Target, a bacterial YCII-related domain-containing protein: MFIIDLKYIVPLEQLDEHMAAHVKYLDKYYKADVFIMSGRKVPRTGGIILAQADSKEILEKIIADDPFHQHKLAKFTITEFIASQSHPDLKGLIR

Starting antibody Fv: VH: QVQLVQSGAEVKKPGSSVKVSCKASGYSITDDFTHWVRQAPGQGLEWIGWILLKHGLTEYNEKFKGKATITADESTNTAYMELSSLRSEDTAVYYCARGDFETWLDYWGQGTLVTVSS VL: DIQMTQSPSTLSASVGDRVTITCRSSQSFLDSNGYNNLEWYQQKPGKAPKLLIYKVSNLQSGVPARFSGSGSGTEFTLTISSLQPDDFATYYCFQASRRGKTFGQGTKVEVK

A model of the two together, with the target as the first chain:
């Protein structure tokens, strides 16, 4: 399991210009069962994505497809963890 | 425009294998999902699996795990499905179909009839 | 896996009729955005299926406006407002979720 932390490094107006393309990117990798949950930080300084992938290397390539990465709008940090506990309703989402 | 063209009909003996091709034009198969679906004679549609070639990602219907192998070749813009250990029950028309970020099965190939008979 | 059940299995109709086909799922399904990934296809004998409707109610490009989709939860409908000669075909619903990708068994719309 992985946490992808996005730290925005440009004004929000520039992020919003690429938001539609970013959402399409997210939808693709939700369809591929890579992304499990995502959202904006409070306050809106970045975002968080909960992901599953066979390796960190595969996930790094998937991150490189993100318009926010391609246009250098955010810094991406990946933390790997082992999901030792989860709410029962999430068990069917985690592989 | 978007078009998927499949390989021709195959007649196979039980226990053999078959590899069906699906050549895409009008888009790159690397960035979109390619699905495989089958339809036995006089029957409904059954989803087999998909590939997202860019990162080597696949998903299979549990029924077809170990039976079907889905691959793709970026250089020829072609997806493939191989069926192993063929049985008469595998006689069907096999379709490839594209999926994008919004739609699941928006453009379909013309289908490939695979007949398994002794 | 989510089961998709269509009704009726066969429907006899005349040109000009309003046709309604129902698709029921065994449980609810939502994508990451809270939408049902439910699609409708038309298939004529010897031909590949053709996408009509995606995400319950969105009309695919090039599909006549007489086709519409609706529904929520576990019940979804395809409606043909005024049946045309070209519409005699078999119709399939399809759902995609983490619990599988499944078609309904089909509804054959035939000449009365």
């Amino acid at each position: 399991m992985f946490i992808i932390d996005l730290k925005y490094i440009v004004p929000l107006e520039q992020l919003d210009e690429h938001m539609a393309a970013h959402v399409k990117y997210l939808d693709k990798y939700y369809k591929a069962d890579v992304f499990i949950m995502s959202g904006r930080k409070v306050p809106r300084t970045g975002g968080i994505i909960l992901a599953q992938a066979d390796s960190k290397e595969i996930l790094e390539k998937i991150i490189a497809d993100d318009p926010f990465h391609q246009h250098k709008l955010a810094k991406f940090t990946i933390t790997e963890f082992i999901a030792s506990q989860s709410h029962p309703d999430l068990k069917g989402l985690i592989r | 425009q978007v078009q998927l063209v499949q390989s021709g009909a195959e007649v196979k003996k039980p226990g053999s294998s078959v590899k069906v091709s699906c050549k895409a034009s009008g888009y790159s198969i690397t960035d979109d999902f390619t699905h495989w679906v089958r339809q036995a004679p006089g029957q409904g549609l059954e989803w087999i699996g998909w590939i997202l070639l860019k990162h080597g990602l696949t998903e299979y219907n549990e029924k077809f795990k170990g039976k079907a192998t889905i691959t793709a070749d970026e250089s020829t813009n072609t997806a493939y499905m191989e069926l192993s250990s063929l049985r008469s029950e595998d006689t069907a028309v096999y379709y490839c179909a594209r999926g994008d970020f919004e739609t699941w099965l928006d453009y379909w190939g013309q289908g490939t009839l695979v007949t398994v008979s002794s | 896996d989510i089961q998709m059940t269509q009704s009726p299995s066969t429907l006899s109709a005349s040109v000009g009729d309003r046709v309604t086909i129902t698709c029921r799922s065994s449980q609810s399904f939502l994508d990451s955005n809270g939408y049902n990934n439910l699609e409708w296809y038309q298939q004529k004998p010897g031909k590949a299926p053709k996408l009509l409707i995606y995400k319950v109610s969105n009309l695919q490009s090039g599909v006549p406006a007489r086709f519409s989709g609706s529904g929520s939860g576990t019940e979804f409908t395809l409606t043909i407002s005024s049946l045309q000669p070209d519409d005699f075909a078999t119709y399939y619903c399809f759902q995609a979720s983490r619990r599988g990708k499944t078609f309904g068994q089909g509804t054959k719309v035939e000449v009365k």

The site is largely helical, taking in target Val23 to Ala32 and Ile58 to Asp65, with nearby loops. Heavy-chain loops cover target Lys28, Tyr29 and Lys31, while the light chain reaches Asp27, Tyr30 and Leu93. Numbering is sequential along each chain. All structures and binding effects here are computed and would need confirming by experiment.

Q: How would heavy-chain D31K/light-chain N33D fare against the running best, the starting design?

A: Likely far worse. No reliable pose emerges. Heavy-chain Asp31 had a backbone hydrogen bond to target Lys28, and light-chain Asn33 hydrogen-bonded to target Asp27. Both mutations put like charges together, so either could be responsible.

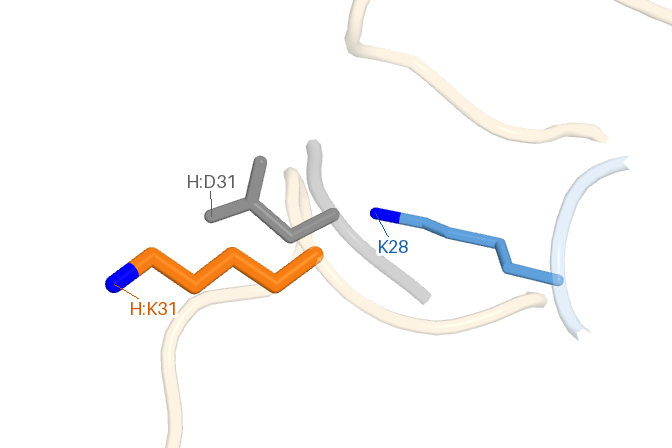
Heavy-chain D31K near target Lys28, with the old side chain gray, the new one orange and the target blue. Throughout, dashed lines are the polar contacts of just the one model drawn; the text counts only contacts that most of the models share.

Q: Is binding preserved with heavy-chain D31V/F101A and light-chain R98E?

A: No, it is predicted to fall sharply, and the binding mode is uncertain. The variant removes an acid near target Lys28, the ring lying against Lys24 and the arginine touching Leu93. Their effects cannot be separated.

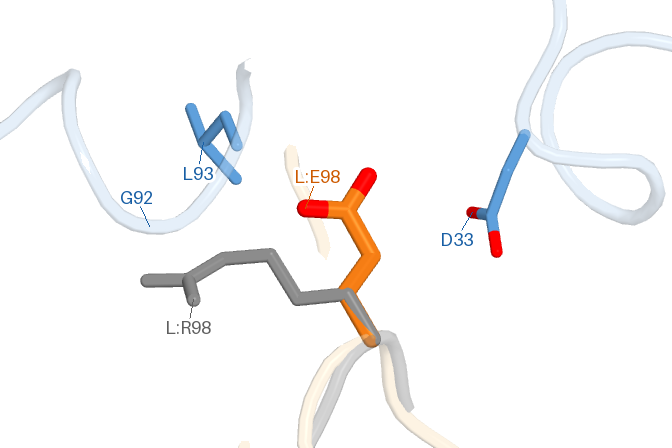
Light-chain R98E, overlaid on the earlier pose, with target Asp33, Gly92 and Leu93.

Q: Does heavy-chain F33I bind less well than the running best?

A: Yes, far less well in the model, which cannot place it with confidence. Phe33, in CDR-H1, rests against target Lys28, Lys31 and Ala32. A flat ring probably covers the lysines' hydrocarbon stems better than a smaller, branched isoleucine.

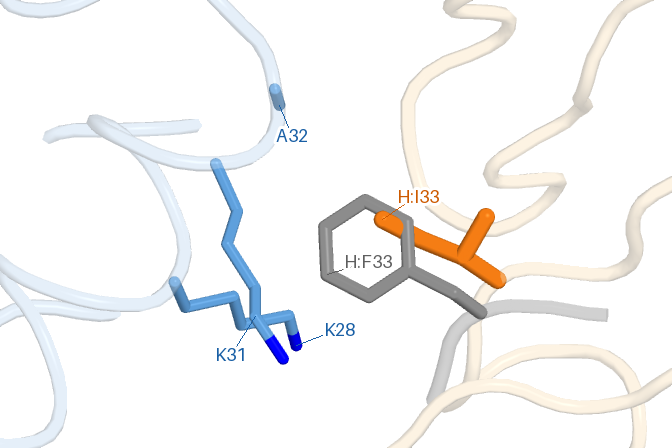
Heavy-chain F33I with target Lys28, Lys31 and Ala32.

Q: How would heavy-chain H55D/T103S with light-chain R98Y fare?

A: Likely far worse, with no dependable pose. Heavy-chain His55 touched target Tyr29, Lys61 and Ile62 and hydrogen-bonded to Tyr29 and Asp65. Aspartate may suit this partly oily spot beside an acid poorly, though Thr103's backbone bond to target Lys31 and Arg98's contact with Leu93 are also at stake.

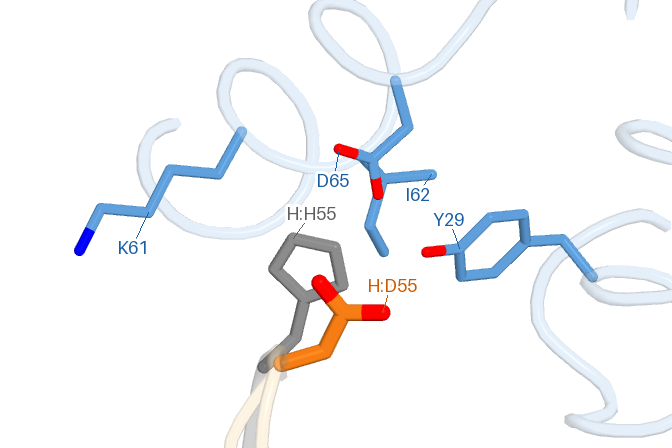
Heavy-chain H55D, overlaid on the earlier pose, with target Tyr29, Lys61, Ile62 and Asp65.

Q: Is binding preserved with heavy-chain L57P?

A: No, predicted binding is reduced. Leu57, in CDR-H2, grazes target Tyr29, Ala32, Val34 and Ile62, whereas proline grazes only Val34. Heavy-chain His55 also loses its bond to target Asp65, suggesting that proline disturbs the loop as well as covering less surface.

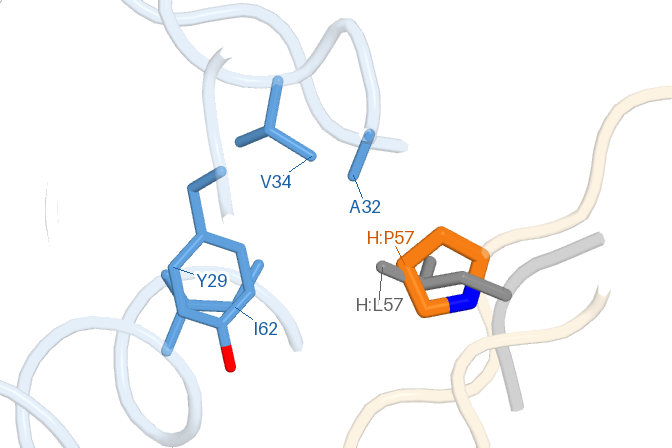
Heavy-chain L57P with target Tyr29, Ala32, Val34 and Ile62.

Q: Does heavy-chain D31E/D100K bind less well?

A: Yes, the prediction is far worse, and the pose is unresolved. The original residues made backbone bonds to target Lys28 and Lys31 respectively. Glutamate keeps its charge, while the new CDR-H3 lysine may repel target Lys31, though neither mutation is isolated.

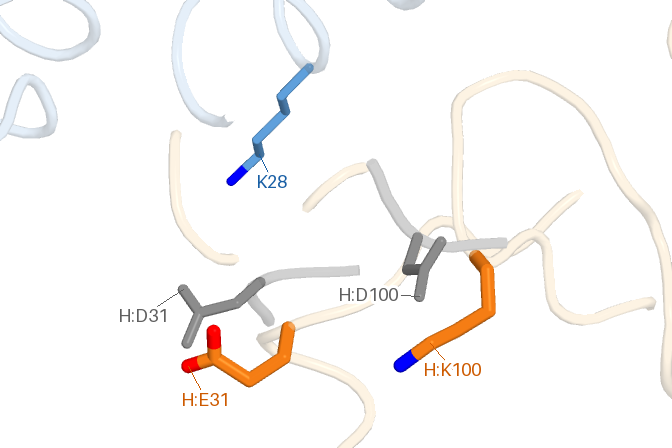
Heavy-chain D31E/D100K, with target Lys28 drawn.

Q: How would heavy-chain H55N/D100E fare?

A: Likely far worse, without a trustworthy pose. Asparagine may fill the space by target Tyr29 and Ile62 less well than histidine, or the longer acid may crowd the backbone contact with target Lys31.

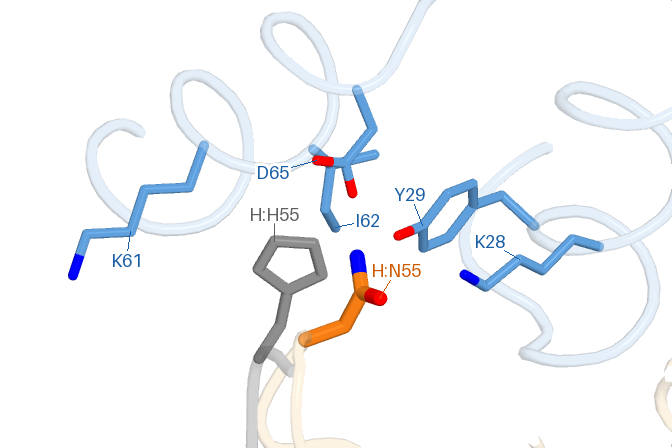
Heavy-chain H55N, overlaid on the earlier pose, with target Tyr29, Lys61, Ile62 and Asp65.

Q: Is binding preserved with heavy-chain L52R/D100N?

A: No, a large loss is predicted, with no clear placement. Leu52 lay against target Lys28, where arginine would bring a like charge. That is a plausible cause, but the residue bonding to target Lys31 changes too.

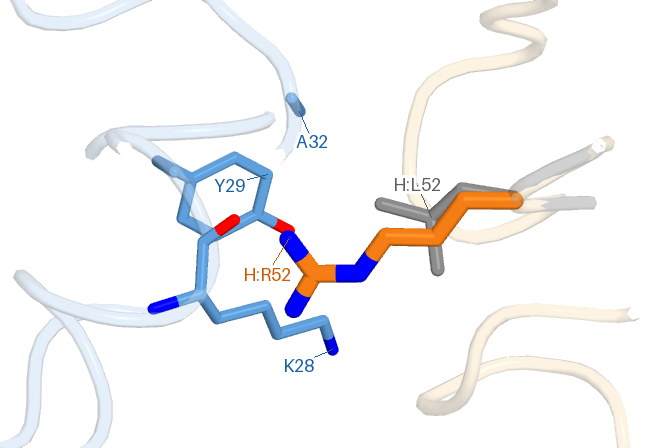
Heavy-chain L52R, overlaid on the earlier pose, with target Lys28, Tyr29 and Ala32.

Q: Does heavy-chain D31E/E102D with light-chain N33R bind less well?

A: No, it is predicted to bind better and becomes the running best. Heavy-chain Glu31 keeps the backbone bond to target Lys28 and adds a salt bridge. Light-chain Arg33 replaces a hydrogen bond to target Asp27 with a salt bridge and touches Val23. Heavy-chain Asp102 still only brushes target Lys31, to which Phe101 gains a backbone bond. The charge pairs probably help, but the three mutations share the credit.

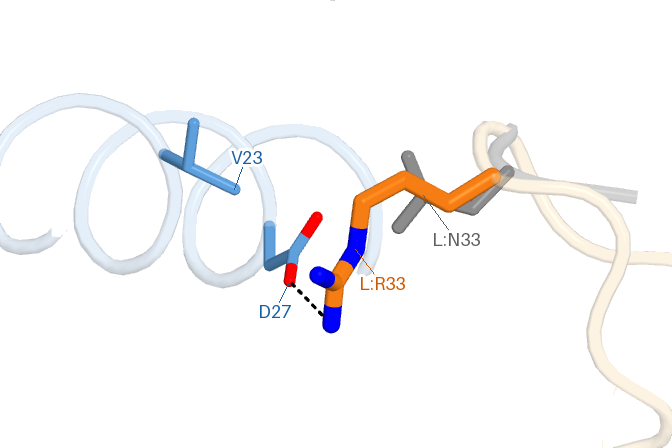
Light-chain N33R with target Val23 and Asp27.

Q: How would heavy-chain E31D/F33R with light-chain S32T fare?

A: Likely far worse, and the model finds no convincing pose. The variant shortens the acid paired with target Lys28, replaces the ring against Lys28 and Lys31 with a positive charge, and alters the serine beside Tyr30. Repulsion is plausible but unproven.

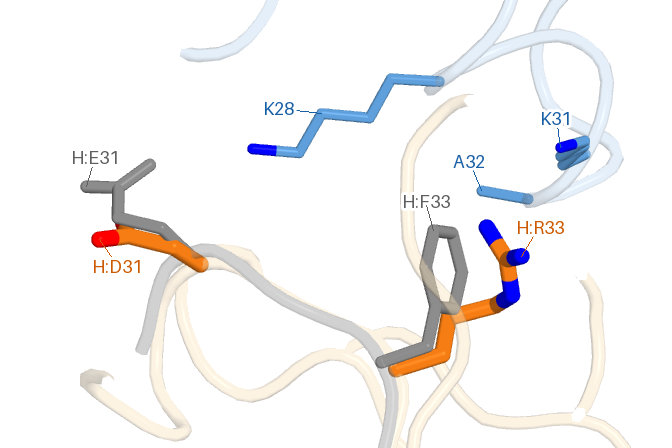
Heavy-chain E31D/F33R with target Lys28, Lys31 and Ala32.

Q: Is binding preserved with light-chain S32G/R98H?

A: Yes, predicted binding is essentially preserved, and the running best stays. Glycine gives up target Tyr30. Histidine keeps Leu93 but loses arginine's salt bridge to target Asp33 and bond to the Phe35 backbone, while heavy-chain Lys54 stops packing against target Asp65. These contacts appear dispensable here.

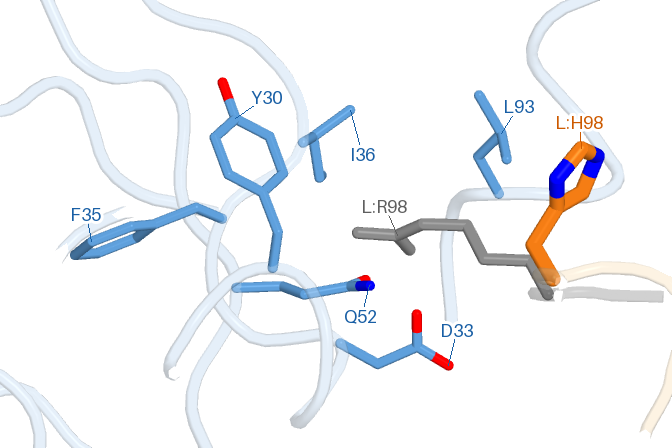
Light-chain R98H with nearby target residues, including Asp33, Phe35 and Leu93.

Q: Does heavy-chain F33I/F101W bind less well?

A: Yes, less well by prediction. Ile33 keeps only target Lys31, losing Lys28 and Ala32. Trp101 keeps Lys24 but loses Asp27 and the backbone bond to Lys31. Heavy-chain Lys54 also loses packing against target Asp65, and a new salt bridge from light-chain Lys101 to target Asp33 evidently does not compensate.

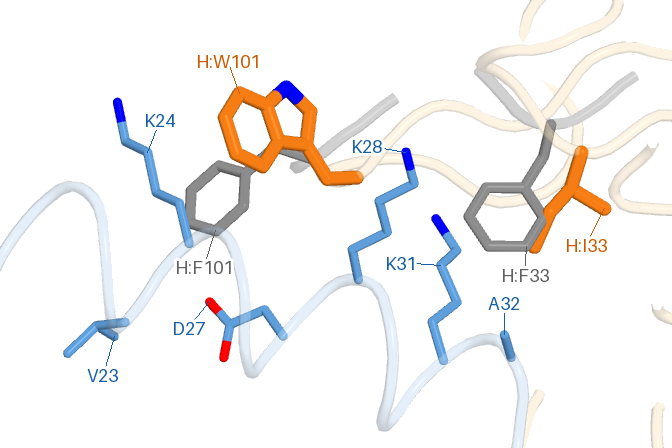
Heavy-chain F33I/F101W with target Lys24, Asp27, Lys28, Lys31 and Ala32.

Q: How would heavy-chain E59Y/D100N fare?

A: Likely on par, so it is not carried forward. Tyr59 reaches target Arg95, where glutamate had no steady contact. Asn100 keeps the backbone bond to target Lys31, suggesting that its charge is unnecessary and that L52R was the costlier mutation in L52R/D100N.

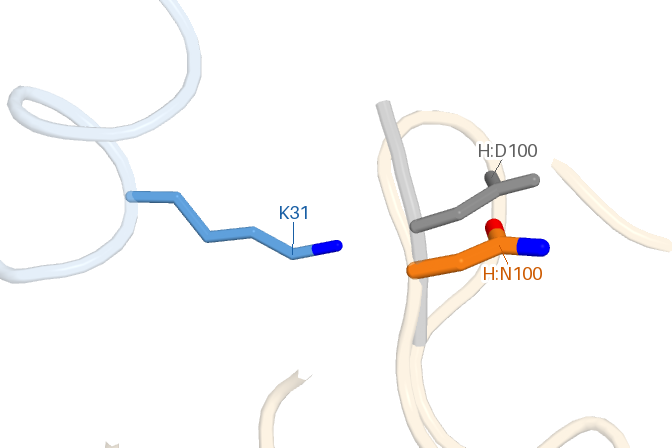
Heavy-chain D100N with target Lys31.

Q: Is binding preserved with light-chain S32K?

A: No, it is predicted to weaken. Lysine keeps serine's contact with target Tyr30 and adds a salt bridge to Asp27, while light-chain Arg33 loses target Val23. The two neighboring bases may compete for one acid.

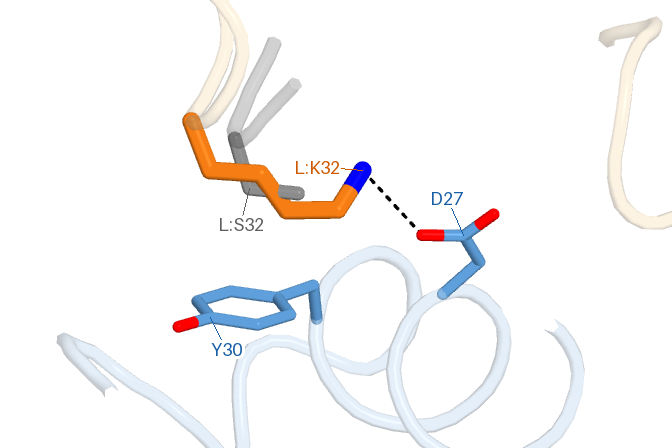
Light-chain S32K with target Asp27 and Tyr30.

Q: Does heavy-chain H55V/D102E bind less well?

A: No, it is modelled as better and becomes the running best. Val55 drops histidine's hydrogen bonds but still touches target Tyr29, Lys61 and Ile62, and heavy-chain Leu52 now meets Tyr29. The restored Glu102 only skims target Lys31. Nonpolar packing may outweigh several lost contacts elsewhere and heavy-chain Glu31's approach to the like-charged target Asp65, though neither mutation is tested alone.

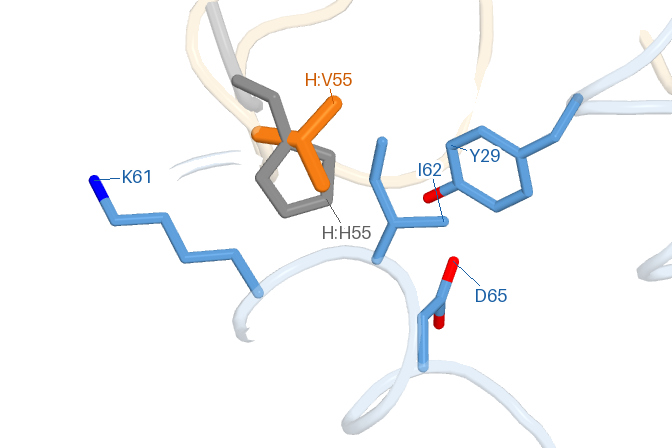
Heavy-chain H55V with target Tyr29, Lys61, Ile62 and Asp65.

Q: How would heavy-chain D100G fare?

A: Likely better, making it the running best. Glycine keeps the backbone bond to target Lys31. Heavy-chain Phe101 gains packing against target Val23 and Asp27, and Glu102 gains a backbone bond to Asp27, although the light chain loses a contact with Tyr30 and a bond to Leu93. Removing the side chain probably lets CDR-H3 settle against the helix.

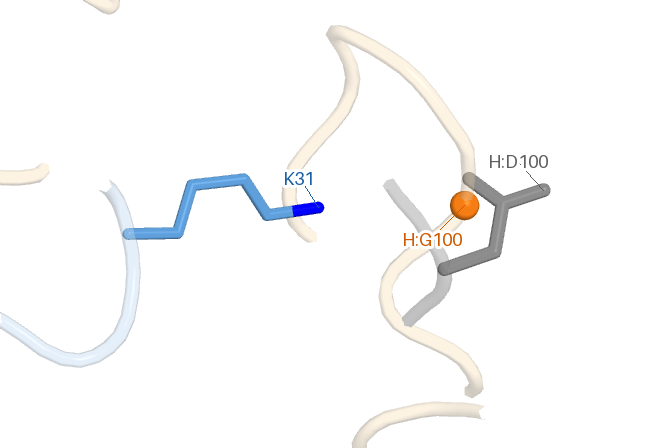
Heavy-chain D100G with target Lys31.

Q: Is binding preserved with heavy-chain L57Y/G100F?

A: No, a steep drop is predicted, and the pose is uncertain. Leu57 had been touching target Ile58, and Gly100 bonding to Lys31. Either new ring could crowd the interface.

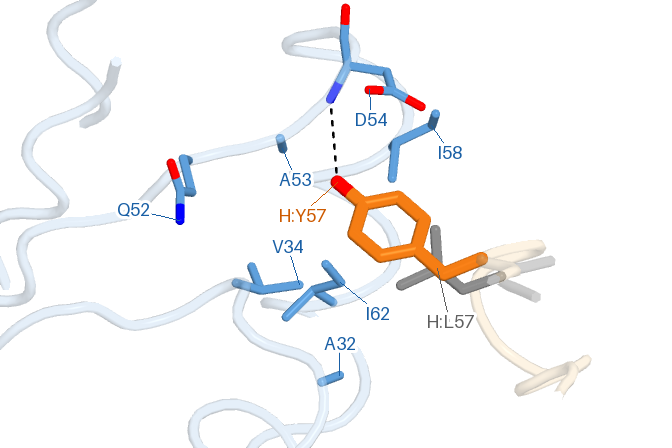
Heavy-chain L57Y with nearby target residues, including Val34, Ile58 and Ile62.

The best design overall carries heavy-chain D31E/H55V/D100G and light-chain N33R. It is predicted to bind far better than the start, with a confidently modelled interface.

Final sequence: VH: QVQLVQSGAEVKKPGSSVKVSCKASGYSITEDFTHWVRQAPGQGLEWIGWILLKVGLTEYNEKFKGKATITADESTNTAYMELSSLRSEDTAVYYCARGGFETWLDYWGQGTLVTVSS VL: DIQMTQSPSTLSASVGDRVTITCRSSQSFLDSRGYNNLEWYQQKPGKAPKLLIYKVSNLQSGVPARFSGSGSGTEFTLTISSLQPDDFATYYCFQASRRGKTFGQGTKVEVK

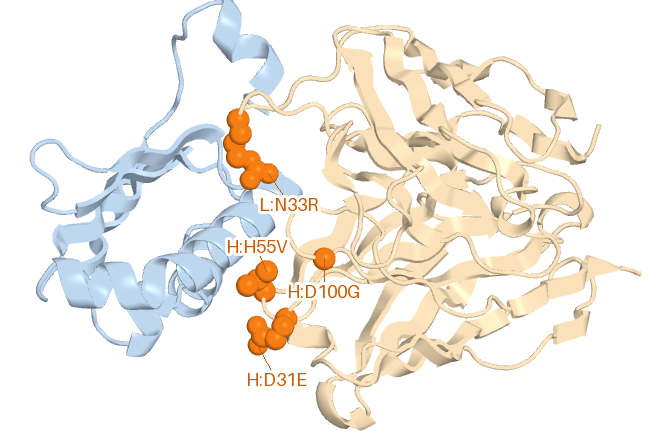
The final complex, with the target pale blue, the binder pale orange and side chains that differ from the start as orange spheres.

The predictions favor a binder that covers the target helix from Val23 to Ala32 and pairs its charges: glutamate at heavy-chain 31 for Lys28, and arginine at light-chain 33 for Asp27. Phenylalanine at heavy-chain 33 covers target Lys28, Lys31 and Ala32, with Trp50 and Trp104 alongside. In CDR-H3, glycine is favored at 100, with Phe101 against target Val23, Lys24 and Asp27 and backbone bonds to Asp27 and Lys31.

Around target Tyr29, Ile58 and Ile62, the predictions favor aliphatic side chains, heavy-chain Leu52, Val55 and Leu57, while Lys54 pairs with target Asp65. Light-chain Arg98 appears less critical. Single mutations argue against isoleucine at heavy-chain 33, proline at heavy-chain 57 and lysine at light-chain 32. Combined mutations suggest, less firmly, avoiding positive charges facing target Lys28 and Lys31, an acid facing Asp27, and bulk at heavy-chain 100.